The starting design was a helical minibinder of 63 residues that sat with its second and third helices against a DUF1284 domain-containing protein from Bacillota. Nothing was measured experimentally: all structures and binding effects were computed predictions.

Target sequence: MKRNRRVLLININYDKLIEEVGKCCLSEEYCGTCNKQTCLVGYCEQVLLTALKNNNEFIQDGIEHIPYSDTKLYDDETLIQAIALILNECRNCQLYHDEECVINIIRSCLEIPLLGDYIDYRGSVLMYFMDLNNKNKEISQRIHEEFNKINKKI

Starting design: NSEKDEERFRKILAEVVEEYRKAKPEDRPAVIRSLRIQGRKDFAPNEVFKKFLKEAHEVLKAA

Predicted structure:
Amino acid sequence: MKRNRRVLLININYDKLIEEVGKCCLSEEYCGTCNKQTCLVGYCEQVLLTALKNNNEFIQDGIEHIPYSDTKLYDDETLIQAIALILNECRNCQLYHDEECVINIIRSCLEIPLLGDYIDYRGSVLMYFMDLNNKNKEISQRIHEEFNKINKKI
Amino acid sequence: NSEKDEERFRKILAEVVEEYRKAKPEDRPAVIRSLRIQGRKDFAPNEVFKKFLKEAHEVLKAA
Repeated sequence: MKRNRRVLLININYDKLIEEVGKCCLSEEYCGTCNKQTCLVGYCEQVLLTALKNNNEFIQDGIEHIPYSDTKLYDDETLIQAIALILNECRNCQLYHDEECVINIIRSCLEIPLLGDYIDYRGSVLMYFMDLNNKNKEISQRIHEEFNKINKKI
Repeated sequence: NSEKDEERFRKILAEVVEEYRKAKPEDRPAVIRSLRIQGRKDFAPNEVFKKFLKEAHEVLKAA
């Protein structure tokens, strides 16, 4: 049933996602000992690499393993830009009901330090921005601005 | 206004930190999730929210 979606909709640009998520990293100087299992950004990198290595965008129980105990203060601007890129990738994949999709998992991980908790993705970018705006209008406007910049290619 | 806001900030922070310390280790991730949710609700301006998270981080790191 979903094979055509995998071929047509799941051409995920993992290199770009890994690069943009990596910009959220606070570095070894801030963290000291790096443990990717207990780091929101590190977990994003791990699930992206797992999906790429296995050629499978679905991570079993990936939402359940989000490291909520990570209380580090990330830079909001890097989170906003990464989420905007992730939403552009989500637009292309149309996995509207898959919470185990790596795209949903990594966006959720970055939403937690920015918004307090993640947004349930209801299957469309339009619905996502409606829900985001209801939670926080200021952050919604910033993410929407960056999302639109990505869609306006030079 | 700012004196009342600071008092409310300290009260909320103390309540959440106490809940964290009382929680079993396996329940602490859920307490931290709730801390973020509560902080965003109570401190809607992003600058205040980030201050709340920073102070929570320092206190929880020491715990």

On the binder's second helix, Ile32 rested against target Tyr68, Ser69 and Thr71, while Arg33 lay on Tyr68 and formed a salt bridge with Asp117. Binder Arg36 hydrogen-bonded to the backbone of the Tyr68 loop, Ile37 touched target Asp117, and Arg40 bonded to the backbone of target Leu114. From the third helix, Asn46, Lys50, Leu53, Lys54 and His57 met the target between Thr71 and Asp76.

The first design carried alanine in place of Arg40, a change predicted to be strongly advantageous. The hydrogen bond to target Leu114 disappeared, and the alanine only grazed Leu115 and Gly116. Elsewhere, binder Phe49 came to rest on target Leu115, while Asn46 lost its bond to target Asp76 and Leu53 eased away from target Leu73. Removing the long side chain may have let the binder settle so that its aromatic ring reached a nonpolar partner, a gain that apparently outweighed the losses. This became the working design.

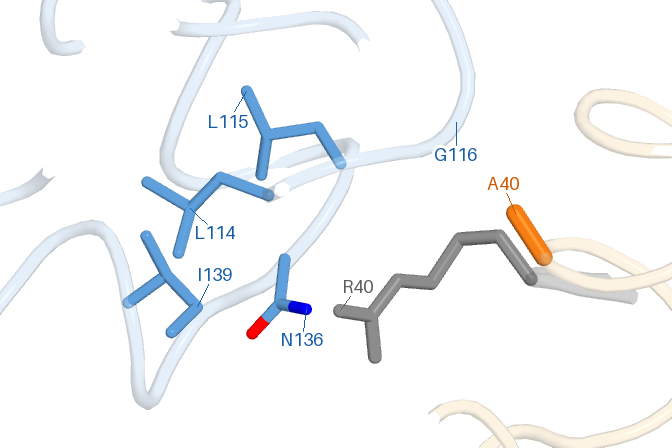
Alanine (orange) in place of binder Arg40 (gray), with target residues including Leu114, Leu115 and Gly116 in blue. Here and below, any dashes link polar atoms that lie close in one sampled model; the text goes by what most predictions agree on, which may be fewer bonds.

With glutamate in place of Leu53, on the third helix, the modelled interface deteriorated sharply relative to the working design. The leucine had made only light contact with target Leu73 and Pro113, yet the changed binder could not be placed reliably. Both neighbours are nonpolar, so a carboxylate there would probably have lost water without finding a compensating partner.

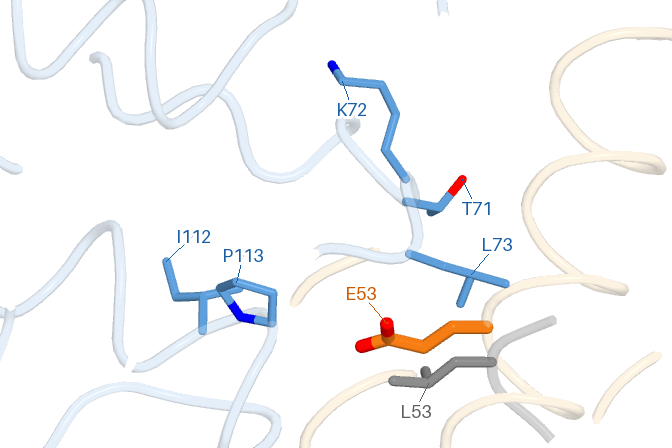
Glutamate in place of binder Leu53, shown with target Lys72, Leu73 and Pro113.

Leucine in place of Arg36 was expected to reduce affinity greatly. The arginine had hydrogen-bonded to the backbone of target Tyr68 and Asp70 while lying against Ile112 and Gly116, thereby linking separate stretches of the target. A leucine side chain cannot donate hydrogen bonds, which may explain why no dependable binding arrangement emerged.

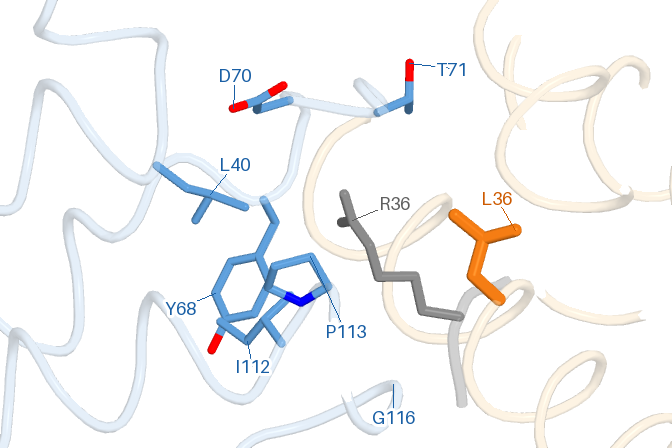
Leucine in place of binder Arg36, overlaid on the earlier pose, with target Tyr68, Asp70, Ile112 and Gly116.

A design with valine in place of Phe49 was also predicted to lose much of its affinity. The phenylalanine had reached from the third helix to target Leu115, whereas with valine the binder's position was uncertain. Valine is hydrophobic too, but considerably shorter, suggesting that this contact needed the reach and broad surface of the ring.

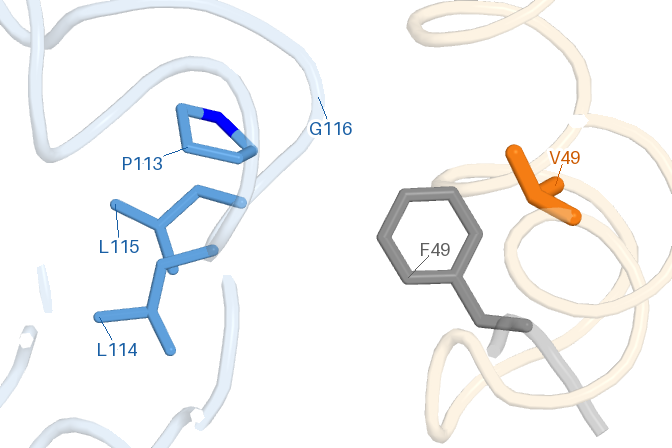
Valine in place of binder Phe49, with the target segment from Pro113 to Gly116.

Lysine in place of Leu53 was predicted to be severely damaging. Where leucine had brushed target Leu73 and Pro113, the binder now adopted a different pose. The lysine formed a salt bridge with target Asp75, lay against Leu73 and bonded to its backbone, and used its own backbone to bond to Tyr30. These contacts belonged to another arrangement, however, and did not simply add to the old ones. Since both charges fared badly at this position, the original pose probably favored a nonpolar residue.

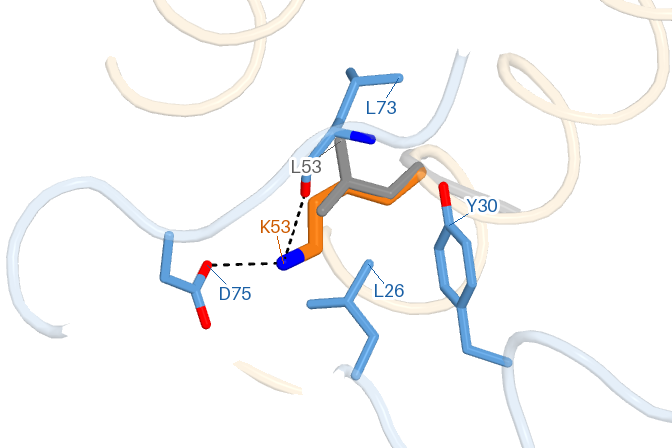
Lysine in place of binder Leu53, with the earlier binder overlaid on the new pose beside target Tyr30, Leu73 and Asp75.

Valine in place of Ile37, on the second helix, was predicted to be tolerated, with essentially no change in binding. Both side chains rested on target Asp117. Valine retains the branched shape of isoleucine with one carbon fewer, and that carbon seemed to contribute little. With no clear gain, the working design kept isoleucine.

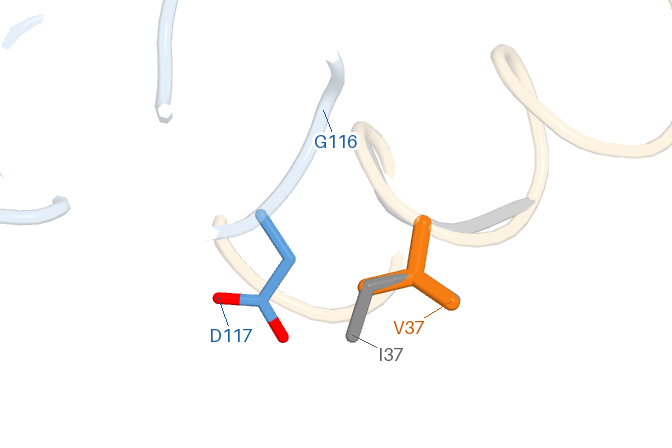
Valine in place of binder Ile37, with target Gly116 and Asp117.

Expected affinity fell steeply with glutamate in place of Arg33. The arginine had lain against target Tyr68 and paired with Asp117, and its replacement left no trustworthy pose. Reversing the charge would both remove the salt bridge and bring a carboxylate near the target's aspartate, so attraction probably gave way to repulsion.

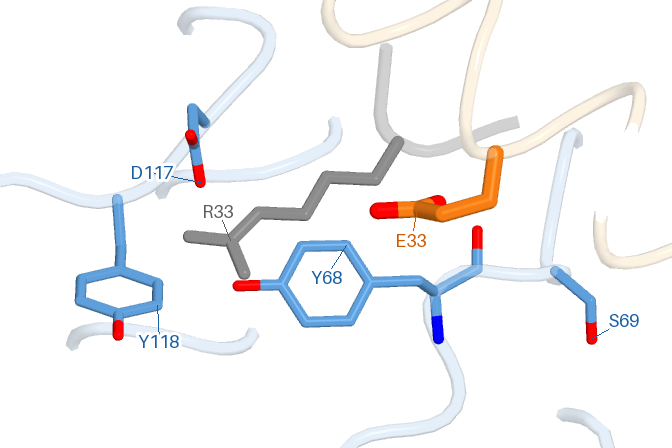
Glutamate in place of binder Arg33, with target Tyr68, Asp117 and Tyr118.

The next design had glutamine in place of Pro29, and its modelled interface deteriorated markedly. The proline, early in the second helix, had only skimmed target Tyr68 and Ser69, but the glutamine design had no well-defined position on the target. Such light contact did not explain the loss. One possibility is that proline's restricted backbone helped set the start of the helix.

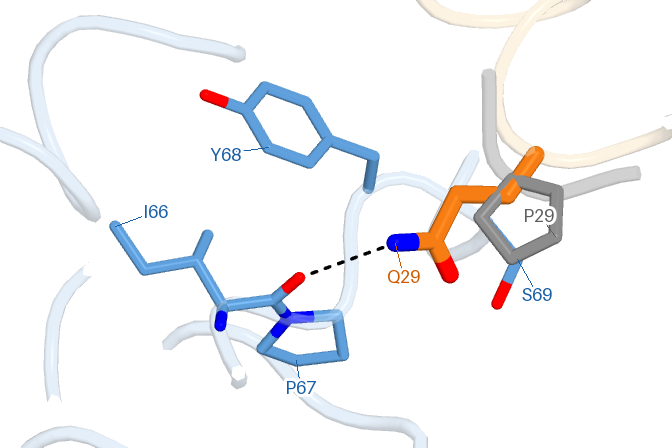
Glutamine in place of binder Pro29, with target Pro67, Tyr68 and Ser69.

Valine in place of Ala40 was predicted to be highly damaging. Alanine had sat just within reach of target Leu115 and Gly116; with valine, the complex could not be modelled with confidence. The branched side chain may have crowded this close approach, and valine also suits helices less well. Together with the earlier result for arginine, this pointed to a preference for a small residue.

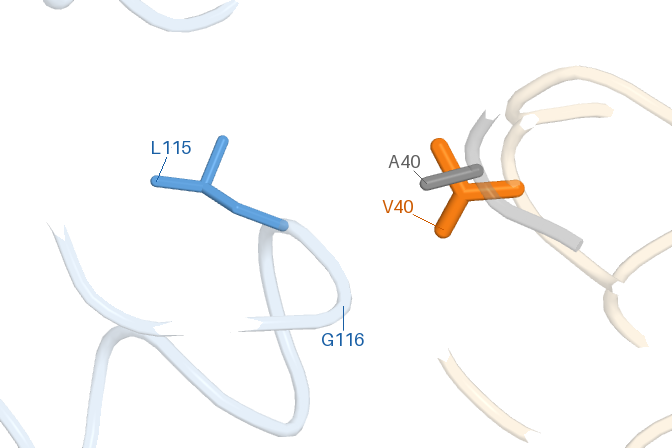
Valine in place of binder Ala40, with target Leu115 and Gly116.

A large reduction in affinity was expected from valine in place of Arg36. No credible pose replaced the one in which arginine had bonded to the backbone of target Tyr68 and Asp70. Like leucine, valine has no side-chain donors, and it would also be less able to reach target Ile112 and Gly116.

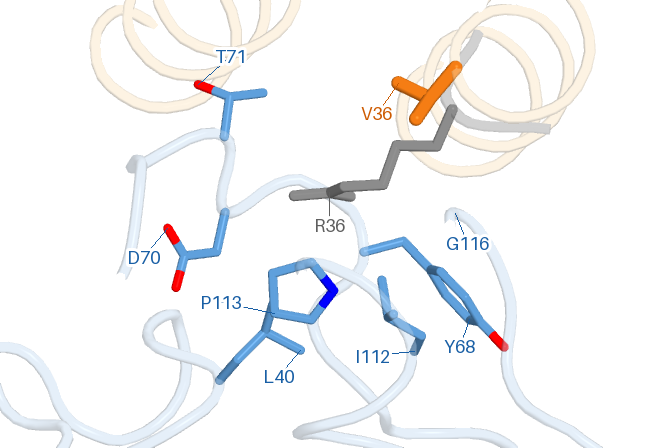
Valine in place of binder Arg36, superimposed on the earlier pose, with target Tyr68, Asp70 and Ile112.

Phenylalanine in place of Arg33 made the modelled interface much worse. An aromatic ring might in principle have preserved the arginine's contact with target Tyr68, but it could not supply the salt bridge to Asp117, and the binder's placement became unreliable. Because this replacement was neutral, charge repulsion could not be the whole explanation for the sensitivity of this position.

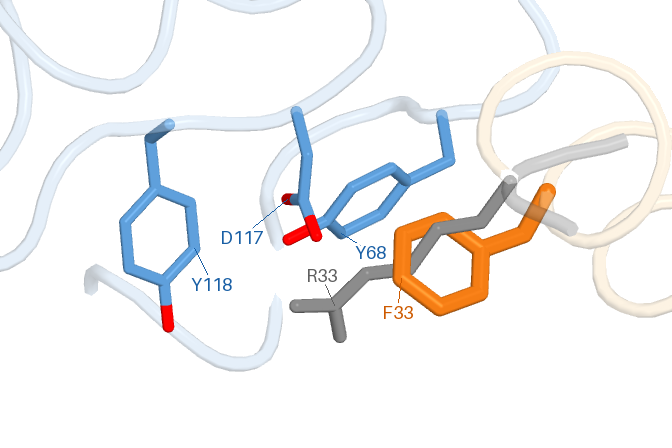
Phenylalanine in place of binder Arg33, with target Tyr68, Asp117 and Tyr118.

Near the end of the third helix, tyrosine in place of Leu60 was predicted to be strongly damaging. The tyrosine made fuller contact with target Thr71 than leucine had, and binder Phe49 gained contact with target Gly116. On the second helix, however, Ile32 parted from target Ser69 and Arg33 lost its salt bridge to Asp117. The larger ring may have shifted the binder, improving local packing at the expense of more valuable interactions elsewhere.

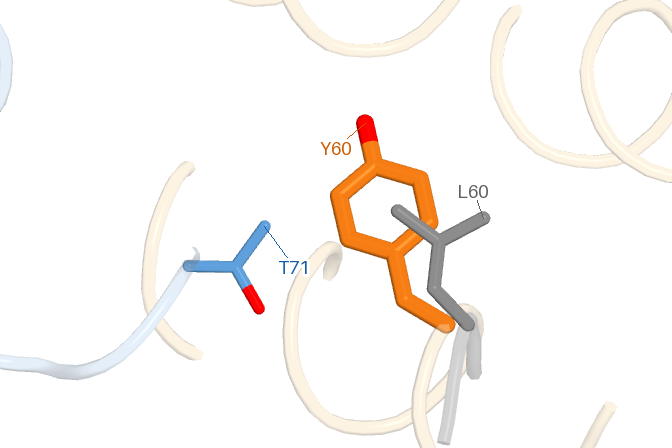
Tyrosine in place of binder Leu60, with target Thr71.

Asparagine in place of Arg33 was expected to reduce affinity substantially. The arginine's contacts with target Tyr68 and Asp117 gave way to an uncertain pose. Asparagine can form hydrogen bonds, but it is short and uncharged. Taken with glutamate and phenylalanine, it suggested that the site called for length combined with positive charge.

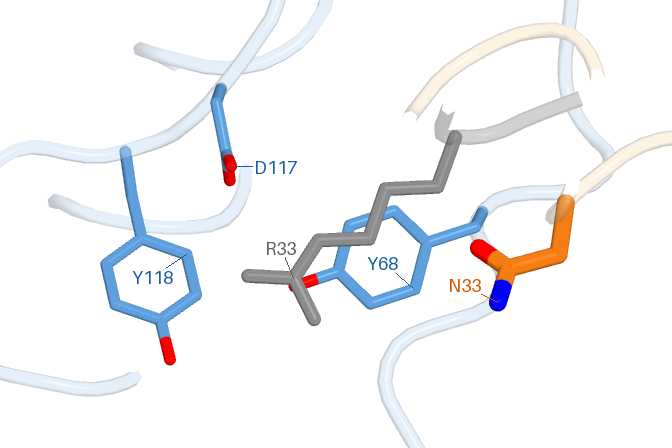
Asparagine in place of binder Arg33, with target Tyr68, Asp117 and Tyr118.

With tyrosine in place of Pro29, the modelled interface deteriorated severely. A larger side chain might have extended proline's slight contact with target Tyr68 and Ser69, but no convincing complex was obtained. As with glutamine, the contacts offered little explanation; either added bulk or the loss of proline's rigidity would fit both results.

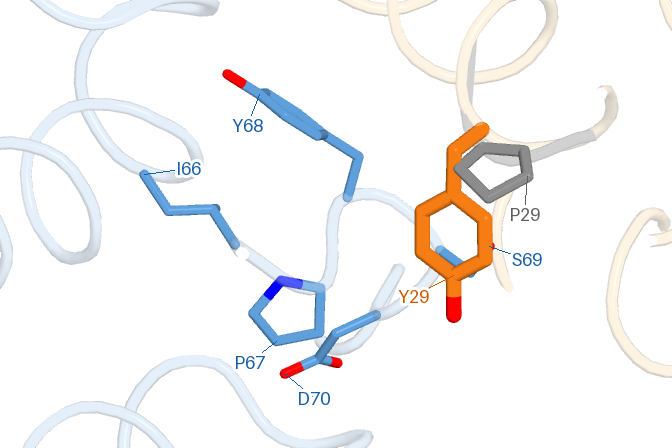
Tyrosine in place of binder Pro29, overlaid on the earlier pose, with target Pro67, Tyr68 and Ser69.

Proline in place of Asn46, at the start of the third helix, was expected to enhance affinity. In the working design the asparagine had hydrogen-bonded to target Asn136 and Glu138, whereas proline lay against Glu138 and Ile139. The backbone of binder Ala44 now bonded to target Asn136, Phe49 extended its contact to target Gly116, and Lys50 gained a bond to the backbone of target Tyr74. Proline often suits the first turn of a helix, where its missing amide hydrogen costs little, and it may have steadied this region while offering a nonpolar surface. The change joined Ala40 in the working design.

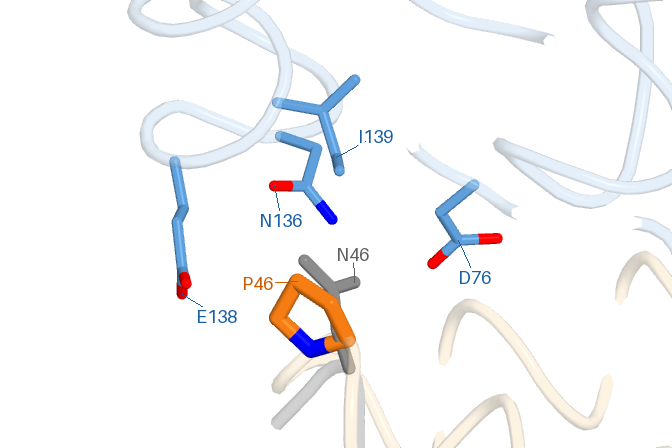
Proline in place of binder Asn46, with target Asn136, Glu138 and Ile139.

Against this updated working design, tyrosine in place of Arg36 was predicted to be very damaging. Arginine had still been bonded to the backbone of target Tyr68 and Asp70, and without it the binder had no reliable placement. Tyrosine offers bulk and a hydroxyl, but its rigid ring probably could not reproduce the way arginine presents several donors at the end of a flexible chain.

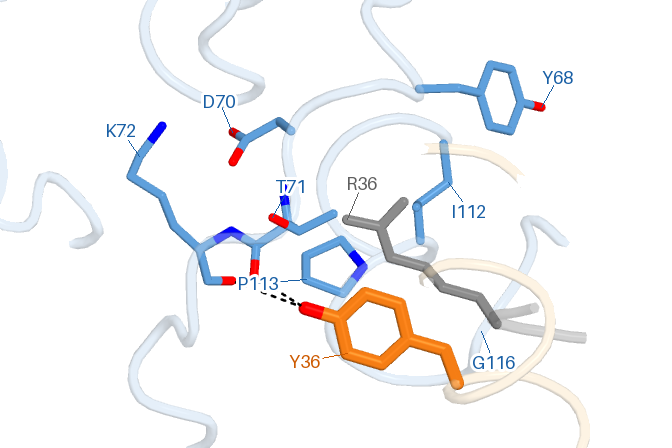
Tyrosine in place of binder Arg36, with target Tyr68, Asp70, Ile112 and Gly116.

The best design overall therefore carried alanine in place of Arg40 and proline in place of Asn46. It was predicted to bind far better than the starting design, and its interface was modelled with confidence.

Final design: NSEKDEERFRKILAEVVEEYRKAKPEDRPAVIRSLRIQGAKDFAPPEVFKKFLKEAHEVLKAA

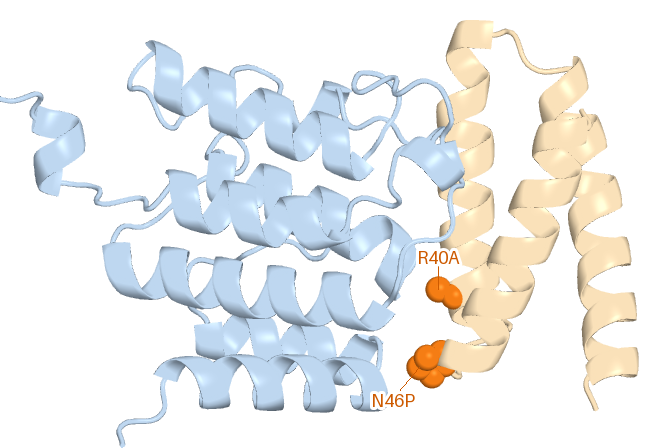
The final complex, with the target in pale blue, the binder in pale orange, and the changed side chains Ala40 and Pro46 as orange spheres.

Against this target, the predictions favored a second helix with arginine at position 36, bonding to the backbone of target Tyr68 and Asp70, and at position 33, lying on Tyr68 and pairing with Asp117. They also favored a small residue at binder position 40 beside target Leu115 and Gly116, a large aromatic at 49 to reach Leu115, a nonpolar residue at 53, and proline at both 29 and 46. Position 37 accepted either isoleucine or valine. Binder Ile32, Lys50, Lys54 and His57 completed the contact with the target between Ser69 and Asp76, although their importance was untested, as was the effect of binder Glu47 lying near the like charge of target Glu138.

The predictions disfavored replacing Arg33 or Arg36, adding bulk at positions 29, 40 or 60, shortening Phe49, and placing a charge at 53. Even lightly touching residues could be sensitive, and new contacts were favored only when the existing pose and the interactions of those arginines were preserved.